# Sequence changes in a nanobody against UPF0102 protein Plav_3586

Target, the bacterial UPF0102 protein Plav_3586: MKPARFAPRAARKGNPATGLAAYRLGLRAETLAVLLLRLKGYRVVARRLKTPAGEIDLVVRRGRALAVVEVKARGEGDAAAEALLPRQQRRLERAAAHLLGRYPHFADLDLRFDVVLIVPRRWPRHLADAWRP

Starting nanobody, numbered sequentially along its chain: QLQLQESGPGLVKPSETLSLTCTVSGGSLKSRNYLSGWIRQPPGKGLEWIGHILGSRDPDYNPSLENRVTISVDTSKNQFSLKLSSVTAADTAVYYCARRGYFKGSRGWRLVRGQGTLVTVSS

Modelled complex:
């Protein structure tokens, strides 16, 4: 993620330090994740993709890699949990199955599960291949 | 080894219901980790997703077809089926049944597809 720290906690007049999470929260954490991933060469295939098993925050592609991405936004005081809970992992696995069923031309891509962690005043973190079913 | 075979009439009259069955051998339909589904390829066009079921209970249908399509699973016969009602000439295509799974320890989703069966909608 760029050093442009997220927006200040609330929109503020004339505050150029819009990297503070609160001020830049007009830019959702998902939007910041998209910017990070695009800088790394990913193309966004879908945002907020609804499936019978739930919604996928982002689907991105780079070459043969097709990543189902969960965006986690945490406040500075929250206990940091980098991994998703097993129930959340299983939900995303089922959602990814529906994704692959819908798009037959994705059948030969390498499906991956990623997490993007957004914490105010810290660099965003892209955890590629964060778990395997 | 997992194999899929489509069966059903190759000719259907307009306004009638297209009905196909996929028989699965070398694997079970009871697992929740497998999609059982149908795709088609109209002449001269690309593949079109019709729908699938994850396991035996979670159907997902192409919105353009959802009012006319039903996919069902019969685990006792190890078969799953497609019914597409009110067909027109636009429904002429090669129909494939397909099954996908994610195997523990695998790096990807495995697709197994039948040979396909041509269904022609014609008077």
């Amino acid at each position: 993620m760029k050093p442009a720290r997220f927006a200040p906690r609330a929109a503020r007049k004339g505050n150029p330090a819009t990297g503070l999470a609160a001020y830049r929260l007009g830019l959702r954490a998902e939007t910041l994740a998209v910017l990070l991933l695009r800088l790394k060469g990913y193309r966004v295939v879908a945002r907020r993709l609804k499936t019978p098993a739930g919604e996928i925050d982002l689907v991105v592609r780079r070459g043969r890699a097709l990543a189902v991405v969960e965006v986690k936004a945490r406040g500075e005081g929250d206990a940091a949990a980098e991994a998703l809970l097993p129930r959340q992992q299983r939900r995303l696995e089922r959602a990814a199955a529906h994704l692959l069923g819908r798009y037959p031309h994705f059948a030969d891509l390498d499906l991956r599960f990623d997490v993007v962690l957004i914490v105010p005043r810290r660099w965003p973190r892209h955890l590629a291949d964060a778990w395997r079913p | 080894q997992l194999q899929l075979q489509e069966s059903g009439p190759g000719l259907v009259k307009p306004s009638e219901t297209l009905s196909l069955t996929c028989t699965v051998s070398g694997g079970s339909l009871k697992s929740r980790n497998y999609l059982s589904g149908w795709i088609r390829q109209p002449p001269g066009k690309g593949l079109e997703w019709i729908g699938h079921i994850l396991g035996s209970r979670d159907p997902d249908y192409n919105p353009s077809l959802e009012n006319r399509v039903t996919i069902s699973v019969d685990t006792s016969k190890n078969q799953f089926s497609l019914k597409l009602s009110s067909v027109t000439a636009a429904d002429t295509a090669v129909y494939y049944c397909a099954r996908r799974g994610y195997f523990k320890g695998s790096r990807g989703w495995r697709l197994v597809r039948g040979q396909g069966t041509l269904v022609t909608v014609s008077s």

All structures and effects of sequence changes described here are computed predictions rather than measurements.

## L54Y+R100S+R107K+L111D

Swapping in L54Y+R100S+R107K+L111D is predicted to weaken binding. In the starting incumbent, binder Leu54 lies against target Arg94 and His98, binder Arg100 hydrogen-bonds to the target's Leu100 backbone, and binder Leu111 meets target Ala107. Binder Arg107 only grazes the target. The variant cannot be placed reliably, so the cause is unresolved.

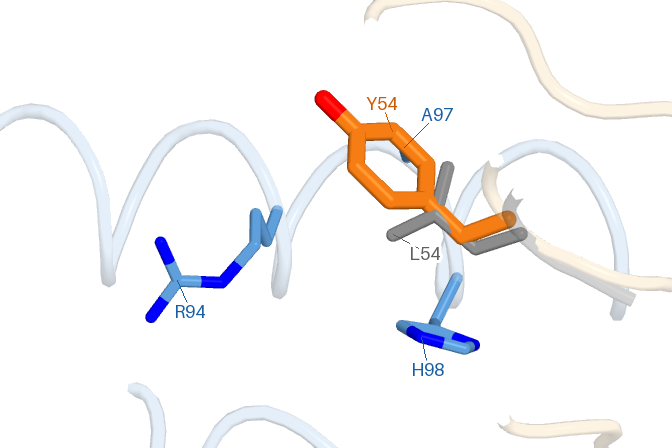
L54Y, with the old side chain gray, the new one orange, and target Arg94, Ala97 and His98 blue. Dashes in these pictures mark polar contacts in a single prediction; the text follows the consensus of the predictions, so the two can differ.

## W109I

According to the prediction, W109I makes the binder about as good at holding the target, and the incumbent stays. Isoleucine loses tryptophan's contact with target Ala97 but keeps Leu100 and Leu111, suggesting that the large ring is dispensable.

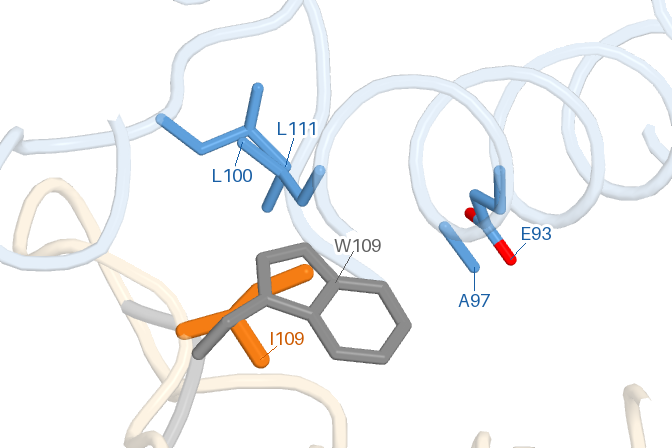
W109I with target Glu93, Ala97, Leu100 and Leu111.

## N33D+L35A+L54I+W109R

For N33D+L35A+L54I+W109R, worse binding is expected. Binder Asn33 has no stable contact, but Leu35, Leu54 and Trp109 all rest on the target helix around Ala97. Trimming, reshaping or charging this hydrophobic surface may disrupt packing, although the variant has no dependable modelled position.

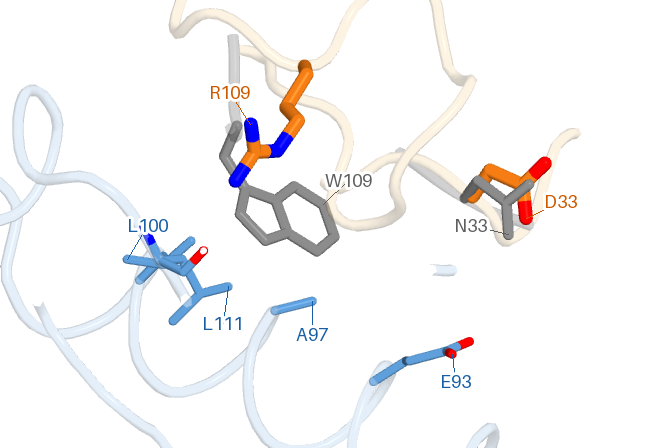
W109R+N33D overlaid on the incumbent's pose, with target Glu93, Ala97, Leu100 and Leu111.

## G105L

Introducing G105L leaves predicted binding about equal, and the change is not kept. Neither residue engages the target steadily. Elsewhere, binder Arg100 loses its hydrogen bond to the target backbone without evident cost.

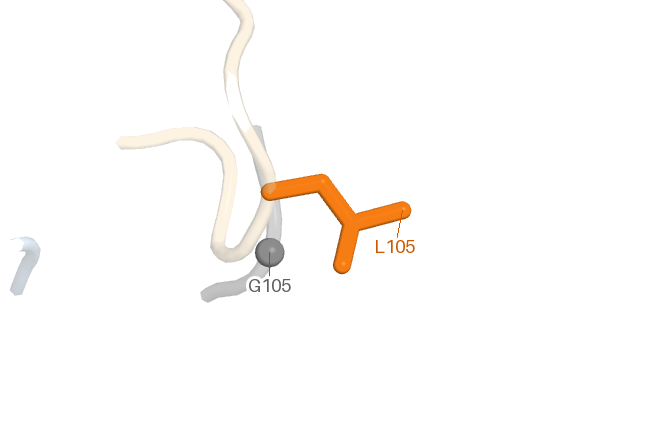
G105L, with no target residue near enough to draw.

## D58E+W109I

The prediction has D58E+W109I holding the target better, making this variant the incumbent. Binder Asp58 only brushes target His98, whereas the longer Glu58 hydrogen-bonds to it and forms a salt bridge with target Arg94. Binder Ile109 makes no stable contact here. Since W109I alone is neutral, glutamate's reach probably explains the gain.

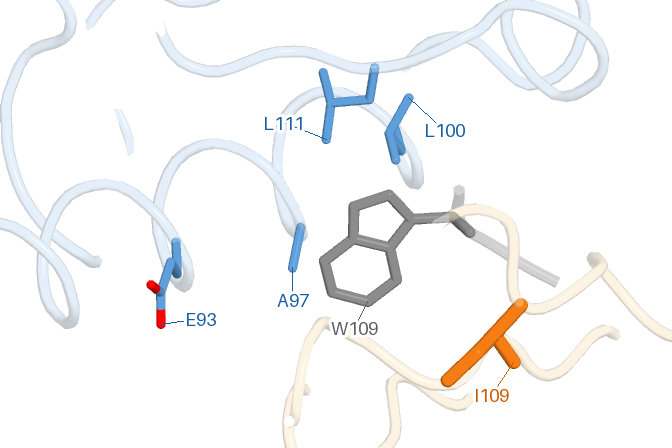
W109I with target Glu93, Ala97, Leu100 and Leu111.

## D60E

For D60E, the expectation is little change in binding, so binder Asp60 stays. Both acids touch target Pro52 and pair with target Arg102. Glutamate adds a hydrogen bond to target His98, with no apparent benefit.

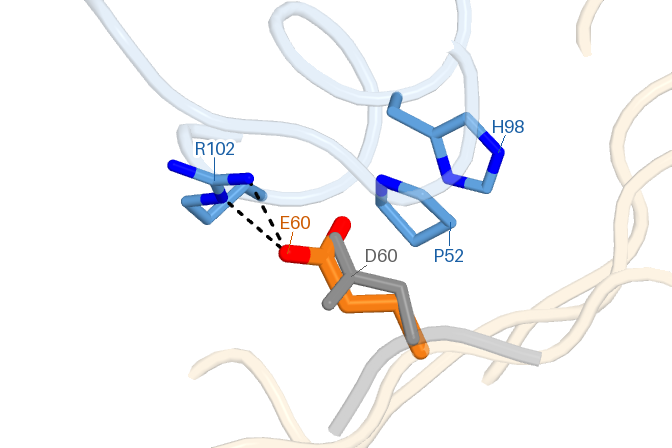
D60E with target Pro52, His98 and Arg102.

## Y102H+R107W

Swapping in Y102H+R107W is predicted to give a comparable binder, and the incumbent stands. Binder His102 gives up tyrosine's contacts with target Glu93, Arg94 and Ala97. Binder Trp107 spreads over target Leu111, Arg112, Arg132 and Pro133, where arginine only skims Arg132. Loss and gain may cancel, or both may matter little.

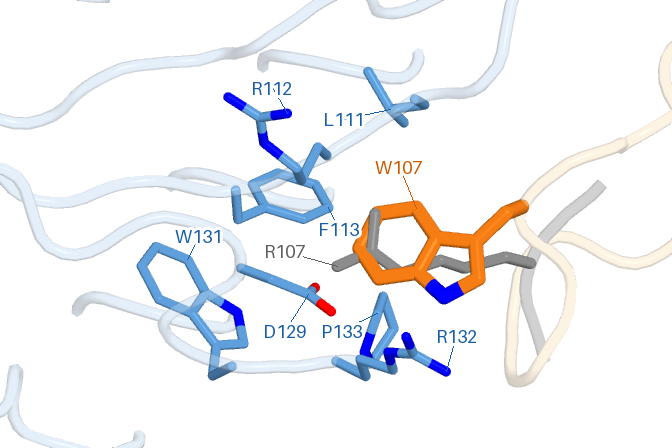
R107W with target residues including Leu111, Arg112, Arg132 and Pro133.

## Y102N

As modelled, Y102N makes the binder neither better nor worse at holding the target, and it is not adopted. Asparagine also forfeits the tyrosine's helix contacts, suggesting that they contribute little in this incumbent.

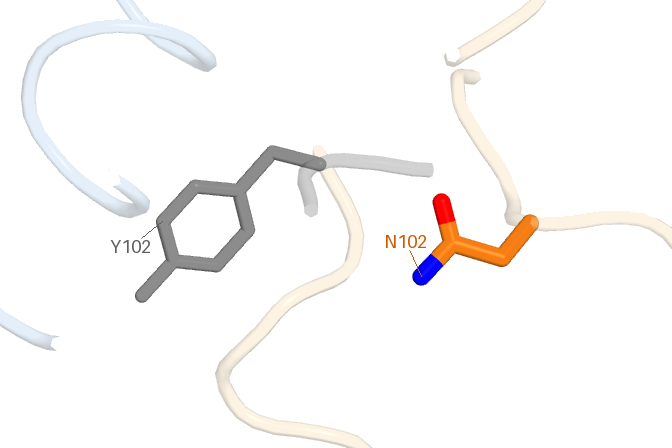
Y102N, with the old binder overlaid on the new pose and no target residue near enough to draw.

## N33Y

The forecast for N33Y is better binding, and the variant becomes the incumbent. Binder Asn33 has no steady partner, while Tyr33 lies against target Glu93 and Arg94 and hydrogen-bonds to Glu93. A ring with a polar tip plausibly suits these long, charged side chains. Binder Arg100 meanwhile loses its packing against target Leu100.

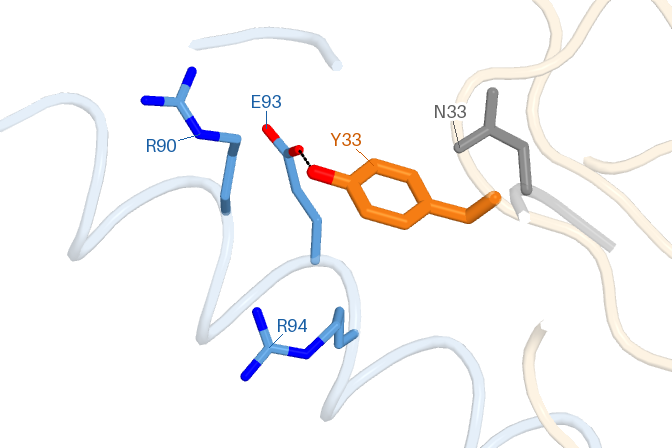
N33Y with target Arg90, Glu93 and Arg94.

## L54I

Introducing L54I is predicted to leave a far weaker binder, so leucine stays. Isoleucine keeps target His98 but trades Arg94 for Ala97. Elsewhere, binder Arg100 loses its hydrogen bond to the target's Leu100 backbone, and binder Arg32 parts from target Arg90. Branching nearer the backbone may shift how the binder sits on the helix.

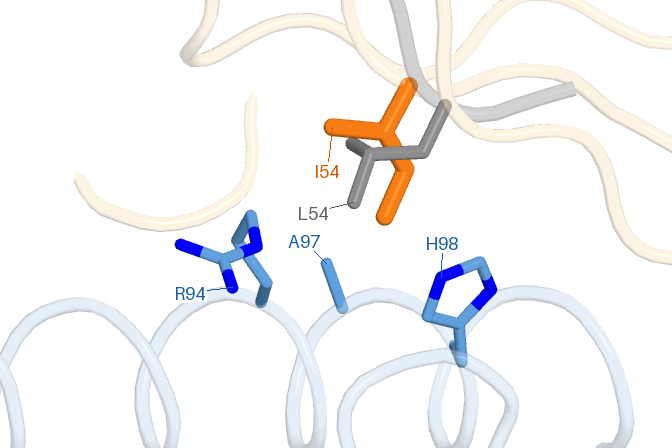
L54I with target Arg94, Ala97 and His98.

## H52Y+D60E

According to the prediction, H52Y+D60E makes the binder far worse at holding the target, and both changes are discarded. No reliable complex emerges. In the incumbent, binder His52 hydrogen-bonds to target His98 and fits against Gly101, while binder Asp60 pairs with target Arg102. Because D60E is neutral in an earlier incumbent, crowding by the larger tyrosine is the likelier cause.

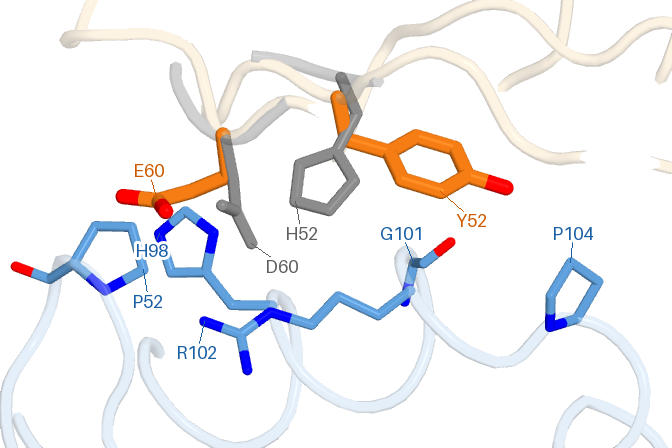
H52Y+D60E overlaid on the incumbent's pose, with target Pro52, His98, Gly101, Arg102 and Pro104.

## L35V+Y102I

For L35V+Y102I, better binding is expected, and both changes carry forward. Binder Val35 settles against target Ala97, which leucine only grazes. Binder Ile102 gives up tyrosine's hydrogen bond to the target backbone but contacts target Ala96, Ala97, Leu111 and Pro133. Improved nonpolar fit may outweigh this loss and that of binder Tyr33's hydrogen bond, though neither change is tested alone.

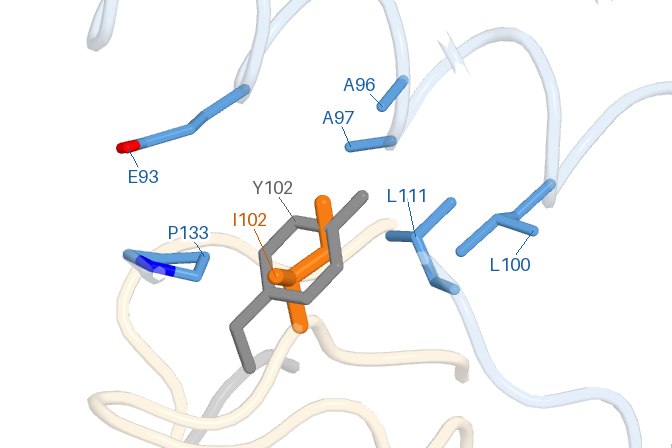
Y102I with target residues including Ala96, Ala97, Leu111 and Pro133.

## Y34F+R100I+G105S+L111F

Swapping in Y34F+R100I+G105S+L111F strengthens predicted binding and gives a new incumbent. Binder Ile100 exchanges arginine's hydrogen bonds to the target backbone for contact with target Pro104, while keeping Leu100. Binder Phe111 also reaches target Pro104 and retains Ala107. Binder Ser105 preserves glycine's backbone hydrogen bond to target Pro133, and binder position 34 remains without steady contact. Broader hydrophobic coverage may explain the gain, but no single change can be credited.

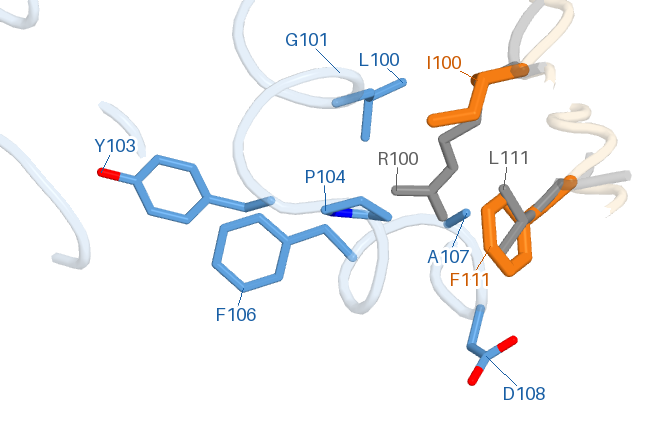
R100I+L111F with target residues including Leu100, Pro104 and Ala107.

## K104R

In the prediction, K104R leaves the binder's hold about the same, so lysine stays. Lysine scarcely reaches target Pro133, whereas arginine rests against it and hydrogen-bonds to its backbone. Extra contact at this chain end apparently adds little.

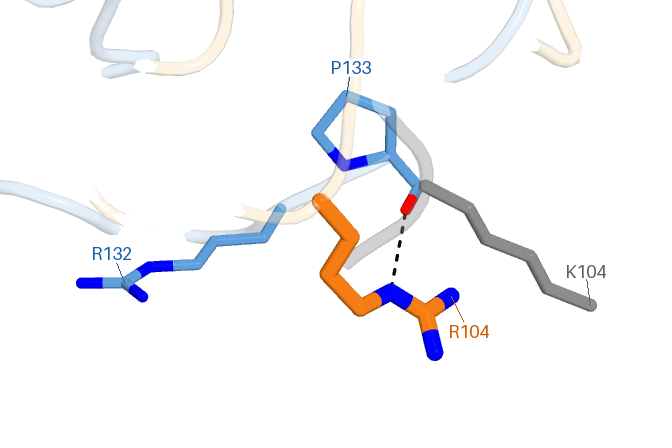
K104R with target Arg132 and Pro133.

## D60Y+S105L

The forecast for D60Y+S105L is far worse binding, and the incumbent stands. Binder Tyr60 keeps target Pro52 and adds His98, while binder Glu58 loses its bonds to target Arg94 and His98. Backbone hydrogen bonds from binder positions 105 and 107 to target Pro133 and Leu111 also disappear. Either change could be responsible, since leucine's earlier neutrality at 105 comes from a design with no contact there to lose.

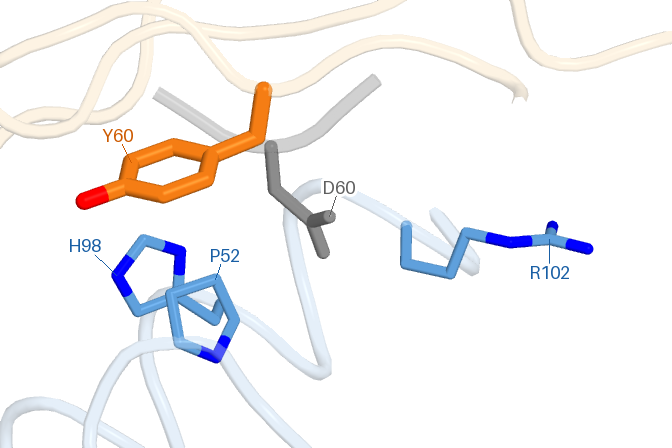
D60Y with target Pro52, His98 and Arg102.

## The resulting design

The best design carries N33Y+Y34F+L35V+D58E+R100I+Y102I+G105S+W109I+L111F. It is predicted to bind far better than the start, with a confidently modelled interface.

Its sequence: QLQLQESGPGLVKPSETLSLTCTVSGGSLKSRYFVSGWIRQPPGKGLEWIGHILGSREPDYNPSLENRVTISVDTSKNQFSLKLSSVTAADTAVYYCARIGIFKSSRGIRFVRGQGTLVTVSS

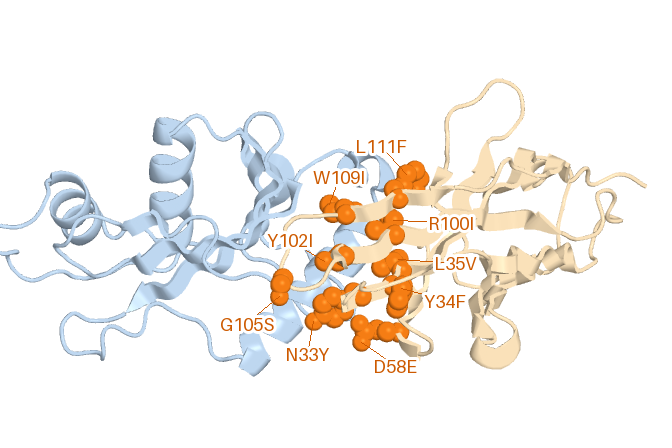
The final complex, with the target pale blue, the binder pale orange and side chains that differ from the start as orange spheres.

## What this target favors

Along the target helix from Glu93 to Arg102, the predictions favor polar groups with sufficient reach: binder Tyr33 for target Glu93, and binder Glu58 for target Arg94 and His98. Binder Trp49, His52 and Leu54 fit against the same helix, while either acid serves at binder position 60.

The target's nonpolar surface, comprising Ala97, Leu100, Pro104, Ala107 and Leu111, appears to prefer hydrophobic partners, here binder Val35, Ile100, Ile102, Ile109 and Phe111. Binder Ser105 and Arg107 add backbone hydrogen bonds alongside.

The predictions argue against isoleucine at binder position 54 and, less certainly because they come with other changes, tyrosine at 52 or 60 and charges at 109 or 111. They favor preserving the fit around target Arg94 and His98 over simply adding contacts.